# Tuning an antibody against an ImmA/IrrE family metallo-endopeptidase

The starting design is an antibody Fv that sits mainly on the helices of a Propionibacterium ImmA/IrrE family metallo-endopeptidase. All structures and binding effects here are computed predictions, not measurements.

Target: MHLDDERWAVELAVLPGAQAGRVDWARHAVVVDRRLSQVQRRCTVAHELVHVERGPVPDDPWLRTREERAVEAEAARRLIELDALADALAWSDRPAEVAEELWVDVQLLGARVAGLSEGERAWLAERLGEE

Starting design: VH: QVQLQESGAELVRPGASVKLSCKASGYGFSFYFMNWVKQRPGQGLEWIGNIFPAISWTNYNQKFKDKATLTVDKSSNTAYIQLSSPTSEDSAVYYCTRMSPYHTYWGQGTTLTVSA VL: DIQLTQSPALMSASPGEKVTMTCSASSSDDNIYWYQQKPRSSPKPWIYLTSNLLSGVPARFSGSGSGTSYSLTISSMEAEDAATYYCQQMDGTLSTFGGGTKLELK

Here is the predicted structure of the unmutated complex.
């Protein structure tokens, strides 16, 4: 992913706990945990870039949780186009295999299916021969 | 059009594993979450969890995480809930329901009785 | 986790009375769904997206609210409205129900 317009950098570090990534606003850097797999890094970078576009998250824990969910859903839509999802689902009904085919982790695949619109669900059903 | 037909009433002894079913028709089963809801006699509704059938992706209420297992059989458009080590506290009506922001459909409910 | 608190747990109303029951959410800015349930029946969808009546729901029902406070109102109680009403919040992959308000005919 590319940050040229605002001169954001992607950096690797060991992050505390289970934190996969964060945005450092003062340094204009997306920091990703260096221990992530290549696929996990790809998904984390996409997630943090959506944060960069949306601005800092609220301090309130509930609003923060909602914002994180919205960011993950948007990152999932960017990395998983609907026709690619349909092709992967036609090939396999196992989440790990579908996620591997789409070059995402299972968490991001979950966010994509959770965020399907009614129109997208109808399209998938018709495309894959259900109903 | 959309129909959710649940399995018949069950009477089980404590500890005997039980599996309830919900057969769906009239929509694209694989692409909608199927939800399960518990209601004890004279009590309110409790959301147990759901499953997205296309990839068997499950989400659980933490209260039920060690009690319930949700599965599907896509070839028969059937969702299942399996209850481990049932006790009298598991005696309830279990509903399957397809929830969405605009349309929600409920099964008729399956009564489970766990006898002592 | 989201918590929904319904009030009152139990209420009575005479025919013709206005009825209002509330659903308080621990979180803000989500829509609330309402269900009507009568004995030995599955819950019936009643109101979706806070204020929209399902097909077949009498016009005397209304839903309103925002943030953490929502209500279901019956402008004029009728005998058939005696039931238990549940609010629900759906949050992507998660769902929570309120404890219910039992409405009895006085």
């Amino acid at each position: 992913m590319h940050l040229d317009d605002e001169r954001w950098a992607v950096e690797l570090a060991v992050l505390p706990g289970a934190q996969a990534g964060r945005v450092d606003w003062a340094r204009h850097a997306v920091v990703v945990d260096r221990r992530l797999s290549q696929v996990q890094r790809r998904c984390t970078v996409a997630h943090e870039l959506v944060h960069v576009e949306r601005g800092p998250v609220p301090d309130d824990p509930w609003l923060r949780t909602r914002e994180e969910r919205a960011v993950e859903a948007e990152a999932a839509r960017r990395l998983i186009e609907l026709d690619a999802l349909a092709d992967a689902l036609a090939w396999s009904d196992r989440p790990a295999e579908v996620a591997e085919e789409l070059w995402v982790d299972v968490q991001l695949l979950g966010a994509r299916v959770a965020g399907l619109s009614e129109g997208e669900r109808a399209w998938l059903a018709e495309r894959l021969g259900e109903e | 059009q959309v129909q959710l037909q649940e399995s018949g009433a069950e009477l089980v002894r404590p500890g005997a594993s039980v599996k309830l079913s919900c057969k769906a028709s009239g929509y694209g089963f694989s692409f909608y979450f199927m939800n399960w809801v518990k209601q004890r006699p004279g009590q309110g509704l409790e959301w147990i969890g759901n499953i997205f059938p296309a990839i068997s992706w499950t989400n659980y209420n933490q209260k039920f995480k060690d009690k319930a297992t949700l599965t599907v059989d896509k070839s028969s458009n059937t969702a299942y809930i399996q209850l481990s080590s049932p006790t009298s506290e598991d005696s309830a009506v279990y509903y399957c329901t397809r929830m969405s922001p605009y349309h929600t459909y409920w099964g008729q409910g399956t009564t489970l009785t766990v006898s002592a | 986790d989201i918590q929904l608190t319904q009030s009152p747990a139990l209420m009575s109303a005479s025919p013709g009375e206005k009825v209002t029951m509330t659903c308080s959410a621990s979180s803000s800015d989500d829509n609330i769904y309402w269900y009507q349930q009568k004995p030995r029946s599955s819950p019936k969808p009643w109101i979706y997206l806070t204020s929209n009546l399902l097909s077949g729901v009498p016009a005397r029902f209304s839903g309103s609210g925002s943030g953490t406070s929502y209500s279901l109102t019956i402008s004029s109680m009728e005998a058939e409205d005696a039931a238990t009403y549940y609010c629900q919040q759906m949050d992507g992959t998660l769902s929570t129900f309120g404890g219910g308000t039992k409405l009895e005919l006085k």

H: and L: mark the antibody's heavy and light chains, and target residues have no prefix. Numbering runs sequentially along each chain.

In CDR-H1, H:Phe31 lies against Arg121, Leu124, Ala125 and Leu128, while H:Tyr32 hydrogen-bonds to Glu118. CDR-H2 covers a hydrophobic patch around Val113, and framework H:Lys74 pairs with Asp93. The light chain reaches Trp62, Arg66 and Arg69. This design is the first baseline, and only a mutant that improves on the baseline replaces it.

## H:Ser30Thr + H:Phe52Leu + L:Asp91Ser

H:Ser30 hydrogen-bonds to Glu130, H:Phe52 rests on Val113 and Leu116, and L:Asp91 forms a salt bridge with Arg69. Do these mutations gain affinity?

No, predicted affinity falls sharply, and no reliable pose emerges. Losing both an aromatic ring and a charge pair may explain it.

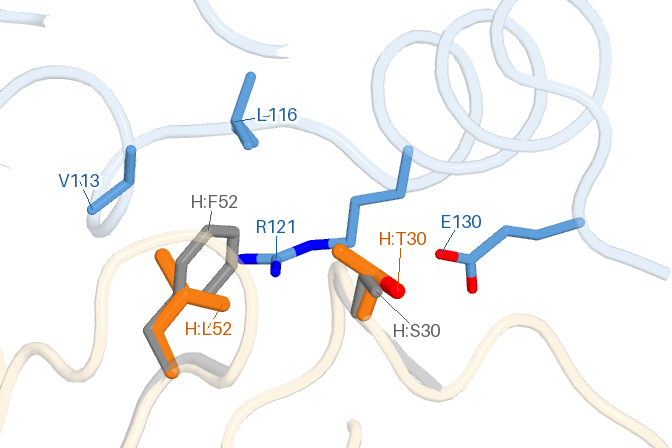
H:Phe52Leu and H:Ser30Thr near Val113, Leu116 and Glu130, with old side chains gray, new ones orange and target residues blue. Here and below, any dashes link polar atoms that lie close in one sampled model; the text follows the consensus of the predictions, so the two can differ.

## H:Tyr27Arg + H:Ile55Ala + H:Ser100Pro

H:Tyr27 grazes Glu131 and H:Ser100 grazes Glu118, while H:Ile55 nestles against Pro95, Leu109 and Val113. Does this mutant leave affinity intact?

No, modelled affinity drops steeply, and the placement is uncertain. Alanine probably leaves the hydrophobic patch underfilled, though the other mutations may contribute.

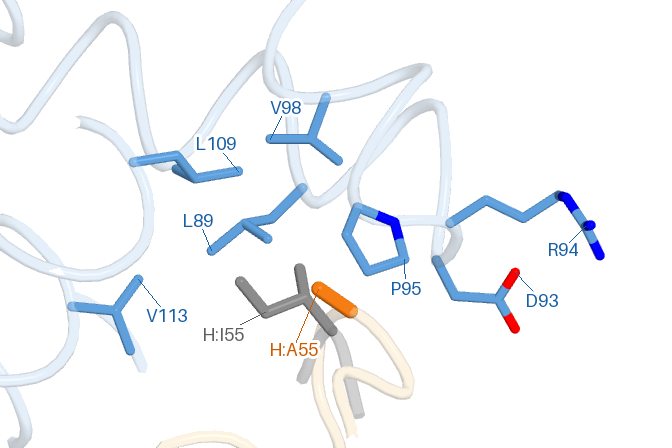
H:Ile55Ala beside Pro95, Leu109 and Val113.

## H:Tyr27His + H:Phe52Trp + H:Trp57Asn

H:Tyr27 skims Glu131, H:Phe52 covers Val113 and Leu116, and H:Trp57 lies on Gly110 and Val113. What would you anticipate here?

A large predicted decline, without a trustworthy pose. Tryptophan may crowd H:52, and polar asparagine seems a poor partner for a nonpolar surface.

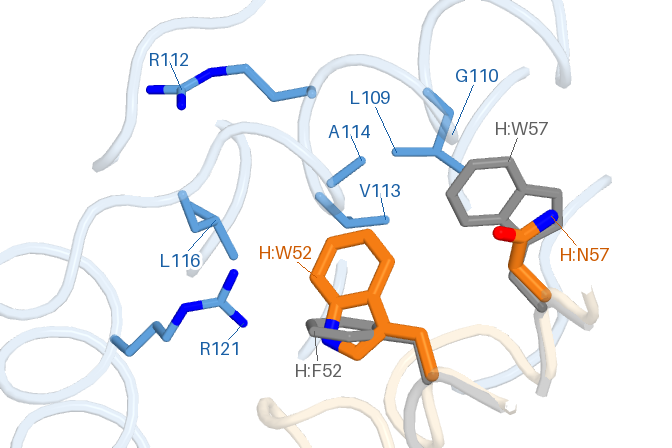
H:Phe52Trp and H:Trp57Asn near Gly110, Val113 and Leu116.

## H:Tyr27Phe + H:Ser30Leu + H:Phe33Val

H:Tyr27 brushes Glu131, H:Ser30 bonds to Glu130, and H:Phe33 leans on Ala114. Tighter or looser binding?

Much looser, by prediction, with no settled pose. Leucine's side chain cannot hydrogen-bond to Glu130, and valine may fall short of Ala114.

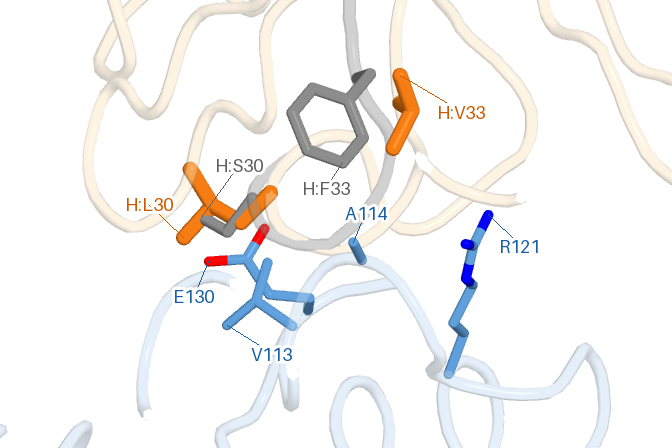
H:Ser30Leu and H:Phe33Val near Glu130 and Ala114.

## H:Gly28Pro + H:Ser100Leu + L:Asp91Glu

H:Gly28 only skirts Ala125, Glu130 and Glu131, H:Ser100 grazes Glu118, and L:Asp91 pairs with Arg69. Does this mutant enhance binding?

Yes, it enhances predicted binding and becomes the baseline. H:Pro28 presses on Ala125 and Glu130 and may stiffen the loop. The longer L:Glu91 keeps the salt bridge and adds packing against Arg69, while H:Leu100 just brushes Glu118 and Arg121. The credit cannot be divided among them.

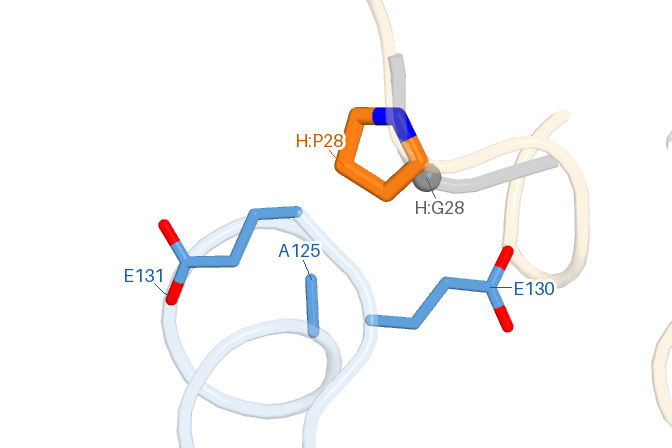
H:Gly28Pro beside Ala125, Glu130 and Glu131.

## H:Phe29Pro + H:Ile55Gly + L:Asp30Ile

In this baseline, H:Phe29 grazes Glu130, H:Ile55 contacts Asp93, Pro95 and Leu109, and L:Asp30 pairs with Arg66. Is this trio bad news for binding?

Yes, computed binding suffers badly, and the pose is unresolved. Stripping away a hydrophobic side chain and a salt bridge is plausibly costly, and proline may distort CDR-H1.

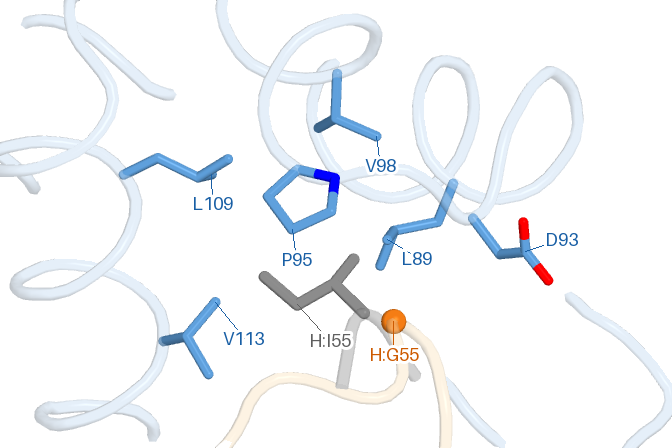
H:Ile55Gly beside Asp93, Pro95 and Leu109.

## H:Phe31Tyr + H:Phe52Asn + L:Asp29Gly

H:Phe31 sits against Leu124, Ala125, Leu128 and Glu130, H:Phe52 covers Val113 and Leu116, and L:Asp29 now hardly reaches Arg66. Is affinity gained?

No, predicted affinity is greatly reduced, with no dependable pose. Both heavy-chain mutations bring polar groups to largely hydrophobic sites, a likely penalty.

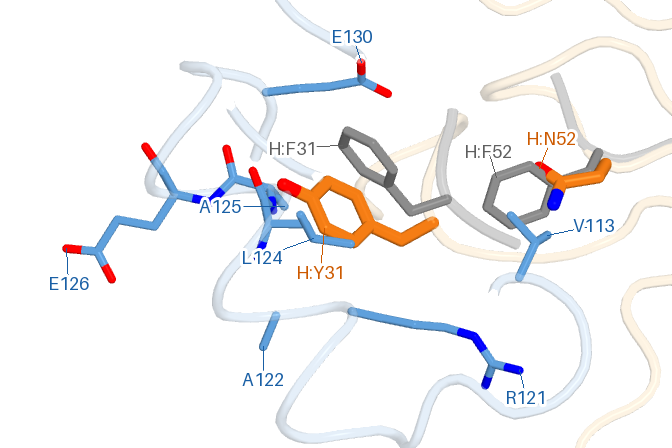
H:Phe31Tyr and H:Phe52Asn near Leu124, Ala125 and Val113.

## H:Tyr32Phe + H:Ala54Leu + L:Asp30Thr

H:Tyr32 lies against Glu118 and Arg121 and hydrogen-bonds to the former. H:Ala54 skims Asp93, and L:Asp30 pairs with Arg66. Does affinity stay intact?

No, it is predicted to plunge, and the antibody finds no clear position. The hydroxyl and the negative charge both disappear, and leucine may be too bulky.

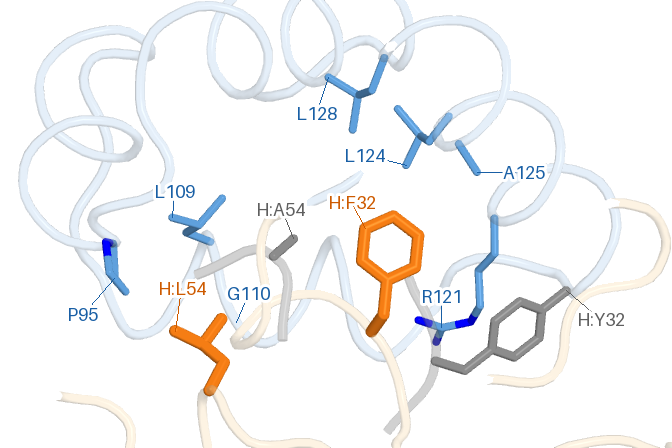
H:Tyr32Phe and H:Ala54Leu near Arg121, Pro95 and Leu109.

## H:Pro28His + H:Phe29His + L:Asp29Trp

H:Pro28 rests on Ala125 and Glu130, while H:Phe29 and L:Asp29 brush Glu130 and Arg66, respectively. What outcome would you expect?

A decline in modelled binding. H:His28 contacts Ala125 and hydrogen-bonds to Glu131's backbone, while H:His29 makes no lasting contact. L:Trp29 lies on Arg69 and bonds to Trp62 through its backbone. These contacts do not explain the loss.

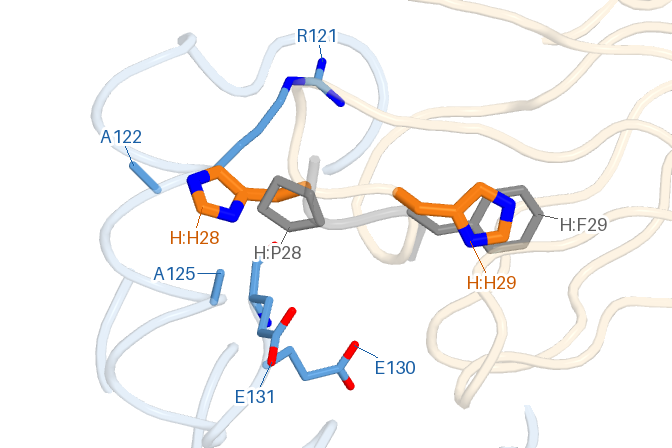
H:Pro28His and H:Phe29His near Ala125, Glu130 and Glu131.

## H:Phe29Leu + H:Tyr32Asn + L:Asp29Glu

H:Phe29 grazes Glu130, H:Tyr32 engages Glu118 and Arg121, and L:Asp29 skims Arg66. Tighter or looser?

Far looser, the prediction says. L:Glu29 gains a salt bridge to Arg69 and a backbone bond to Trp62, but H:Leu29 has no steady contact and H:Asn32 scarcely reaches Arg121. The heavy chain's contacts shift, and H:Lys74 loses Asp93, suggesting that the tyrosine helps seat it.

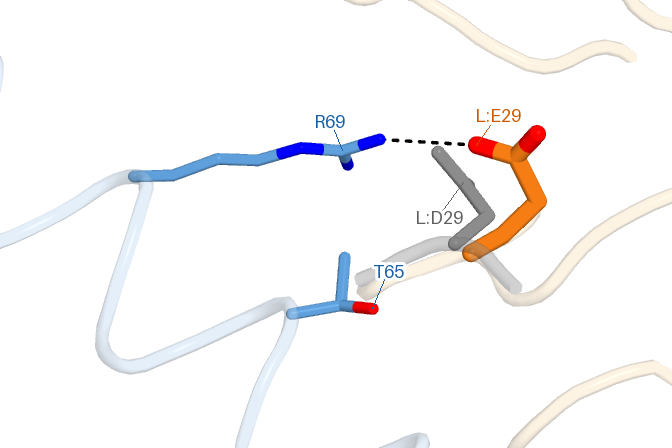
L:Asp29Glu beside Thr65 and Arg69.

## H:Ser30Tyr + H:Tyr32Asn + L:Asp30Leu

H:Ser30 bonds to Glu130, H:Tyr32 to Glu118, and L:Asp30 to Arg66. Does this combination strengthen binding?

No, it greatly weakens predicted binding. H:Tyr30 touches Glu130 without hydrogen bonds, H:Asn32 just grazes Arg121, and L:Leu30 skims Arg69. The H:Lys74 salt bridge breaks again, which points toward the shared H:Tyr32Asn without isolating it.

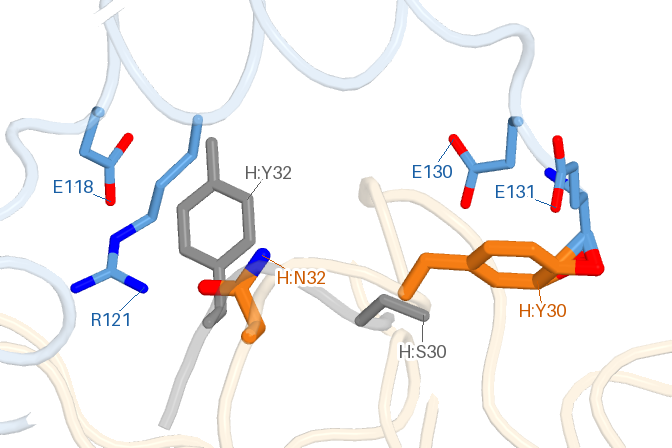
H:Ser30Tyr and H:Tyr32Asn near Glu130, Glu118 and Arg121.

## H:Pro28Asn + H:Tyr32Asp + L:Thr93Phe

H:Pro28 lies on Ala125 and Glu130, H:Tyr32 engages Glu118 and Arg121, and L:Thr93 touches Ala114. Is this bad news?

Yes, modelled binding suffers heavily, leaving no credible pose. Aspartate removes the ring and may repel Glu118, while phenylalanine could crowd Ala114.

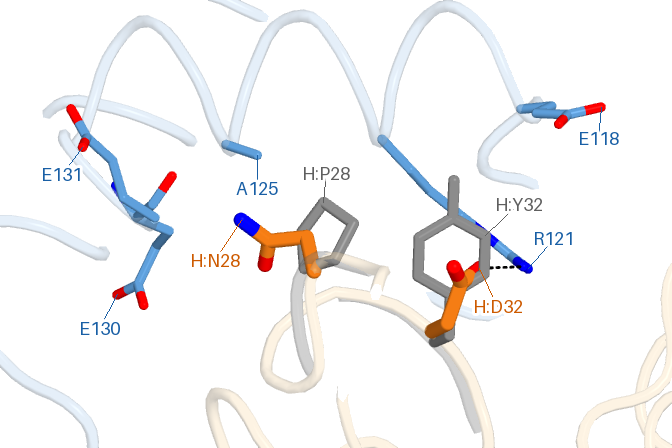
H:Pro28Asn and H:Tyr32Asp near Ala125, Glu118 and Arg121.

## H:Tyr32Arg + L:Ser28Met + L:Gly92Ala

H:Tyr32 spans Glu118 and Arg121, L:Ser28 has no stable contact, and L:Gly92 brushes Arg69. Do these mutations raise affinity?

No, computed affinity is much lower, and the pose is indeterminate. Arginine could pair with Glu118 but might repel Arg121. With either charge failing here, tyrosine's particular fit seems to matter.

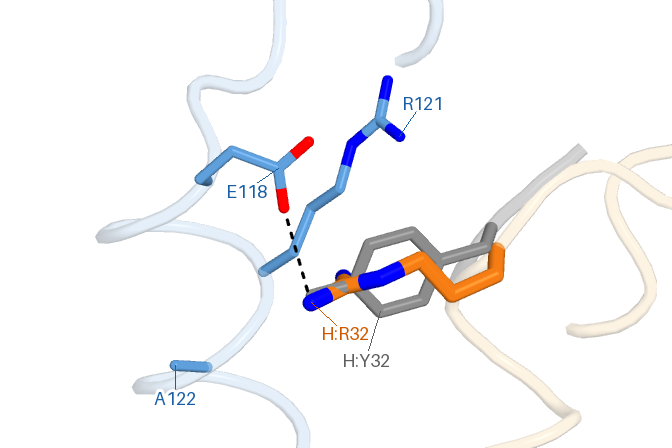
H:Tyr32Arg beside Glu118 and Arg121.

## H:Ser30Lys + H:Trp57Leu + H:Pro101Asp

H:Ser30 hydrogen-bonds to Glu130, H:Trp57 covers Gly110 and Val113, and H:Pro101 makes no steady contact. Is affinity left intact?

Predicted affinity actually increases, making this the baseline. H:Lys30 lies against Glu130 and forms a salt bridge, a plausible source of the gain, though it is not tested alone. H:Leu57 stays hydrophobic, lightly touching Pro95, Val106, Gly110 and Val113. H:Asp101 has no lasting contact either.

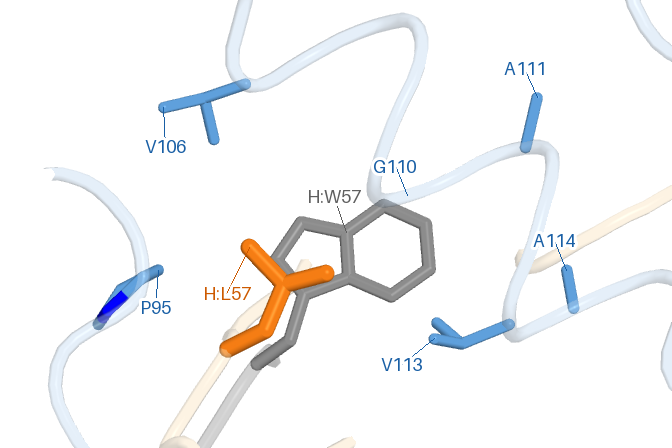
H:Trp57Leu beside Pro95, Val106, Gly110 and Val113.

## H:Lys30His + H:Leu100Tyr + L:Asp30Tyr

H:Lys30 pairs with Glu130, H:Leu100 brushes Glu118 and Arg121, and L:Asp30 now only grazes Arg66. What would you anticipate?

Essentially no predicted change, so the baseline stays. H:His30 keeps hold of Glu130 through packing and a backbone hydrogen bond, and L:Tyr30 rests on Trp62. H:Tyr100 bonds to Glu118's backbone, while H:Tyr32 loses its bond to that residue. Gains and losses appear to cancel.

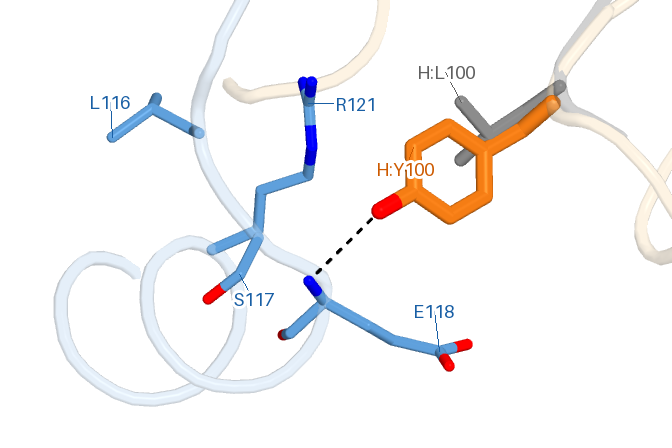
H:Leu100Tyr beside Glu118 and Arg121.

## H:Phe52Asp + H:His103Arg + L:Asp29Gln

H:Phe52 covers Val113 and Leu116, H:His103 leans on Glu118, and L:Asp29 skims Arg66. Tighter or looser binding?

Much looser in the model, with no convincing pose. Burying a carboxylate against hydrophobic residues is a likely cause.

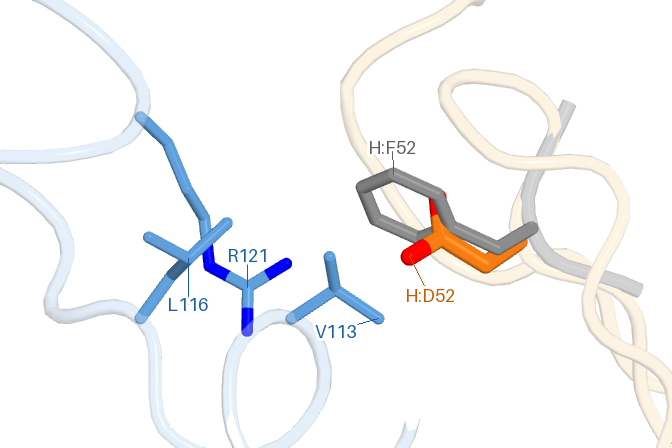
H:Phe52Asp beside Val113 and Leu116.

## The resulting design

The best design carries H:Gly28Pro + H:Ser30Lys + H:Trp57Leu + H:Ser100Leu + H:Pro101Asp + L:Asp91Glu. It is predicted to bind far better than the start, with moderate confidence in its interface.

Final design: VH: QVQLQESGAELVRPGASVKLSCKASGYPFKFYFMNWVKQRPGQGLEWIGNIFPAISLTNYNQKFKDKATLTVDKSSNTAYIQLSSPTSEDSAVYYCTRMLDYHTYWGQGTTLTVSA VL: DIQLTQSPALMSASPGEKVTMTCSASSSDDNIYWYQQKPRSSPKPWIYLTSNLLSGVPARFSGSGSGTSYSLTISSMEAEDAATYYCQQMEGTLSTFGGGTKLELK

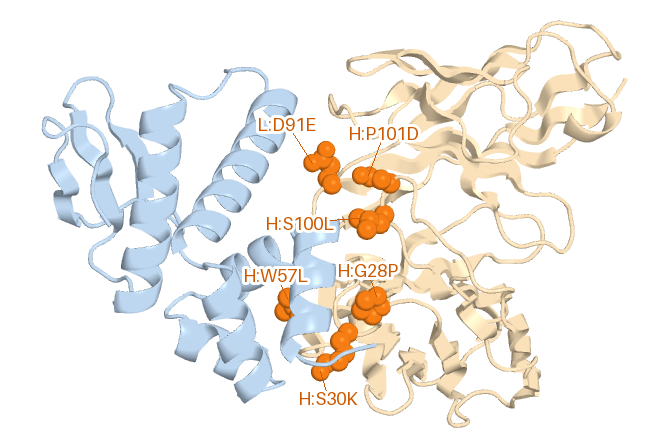
The final complex, with the target pale blue, the antibody pale orange and side chains that differ from the start as orange spheres.

## What this target wants

The predictions favor hydrophobic coverage of two patches: H:Phe31 on Leu124, Ala125 and Leu128, and H:Phe33, H:Phe52 and H:Ile55 across Pro95, Leu109, Val113, Ala114 and Leu116. Between them, H:Tyr32 fits against Glu118 and Arg121. Every mutant replacing one of these five antibody residues fares much worse, although each carries other mutations too.

Around this core, the predictions favor complementary charges: H:Lys30 for Glu130, H:Lys74 for Asp93 and L:Glu91 for Arg69. Proline appears to suit H:28 beside Ala125, and H:57 accepts leucine as well as tryptophan.

The modelled results argue against shrinking the core side chains, putting polar groups on the hydrophobic patches, or giving up H:Tyr32 while adding contacts at the rim.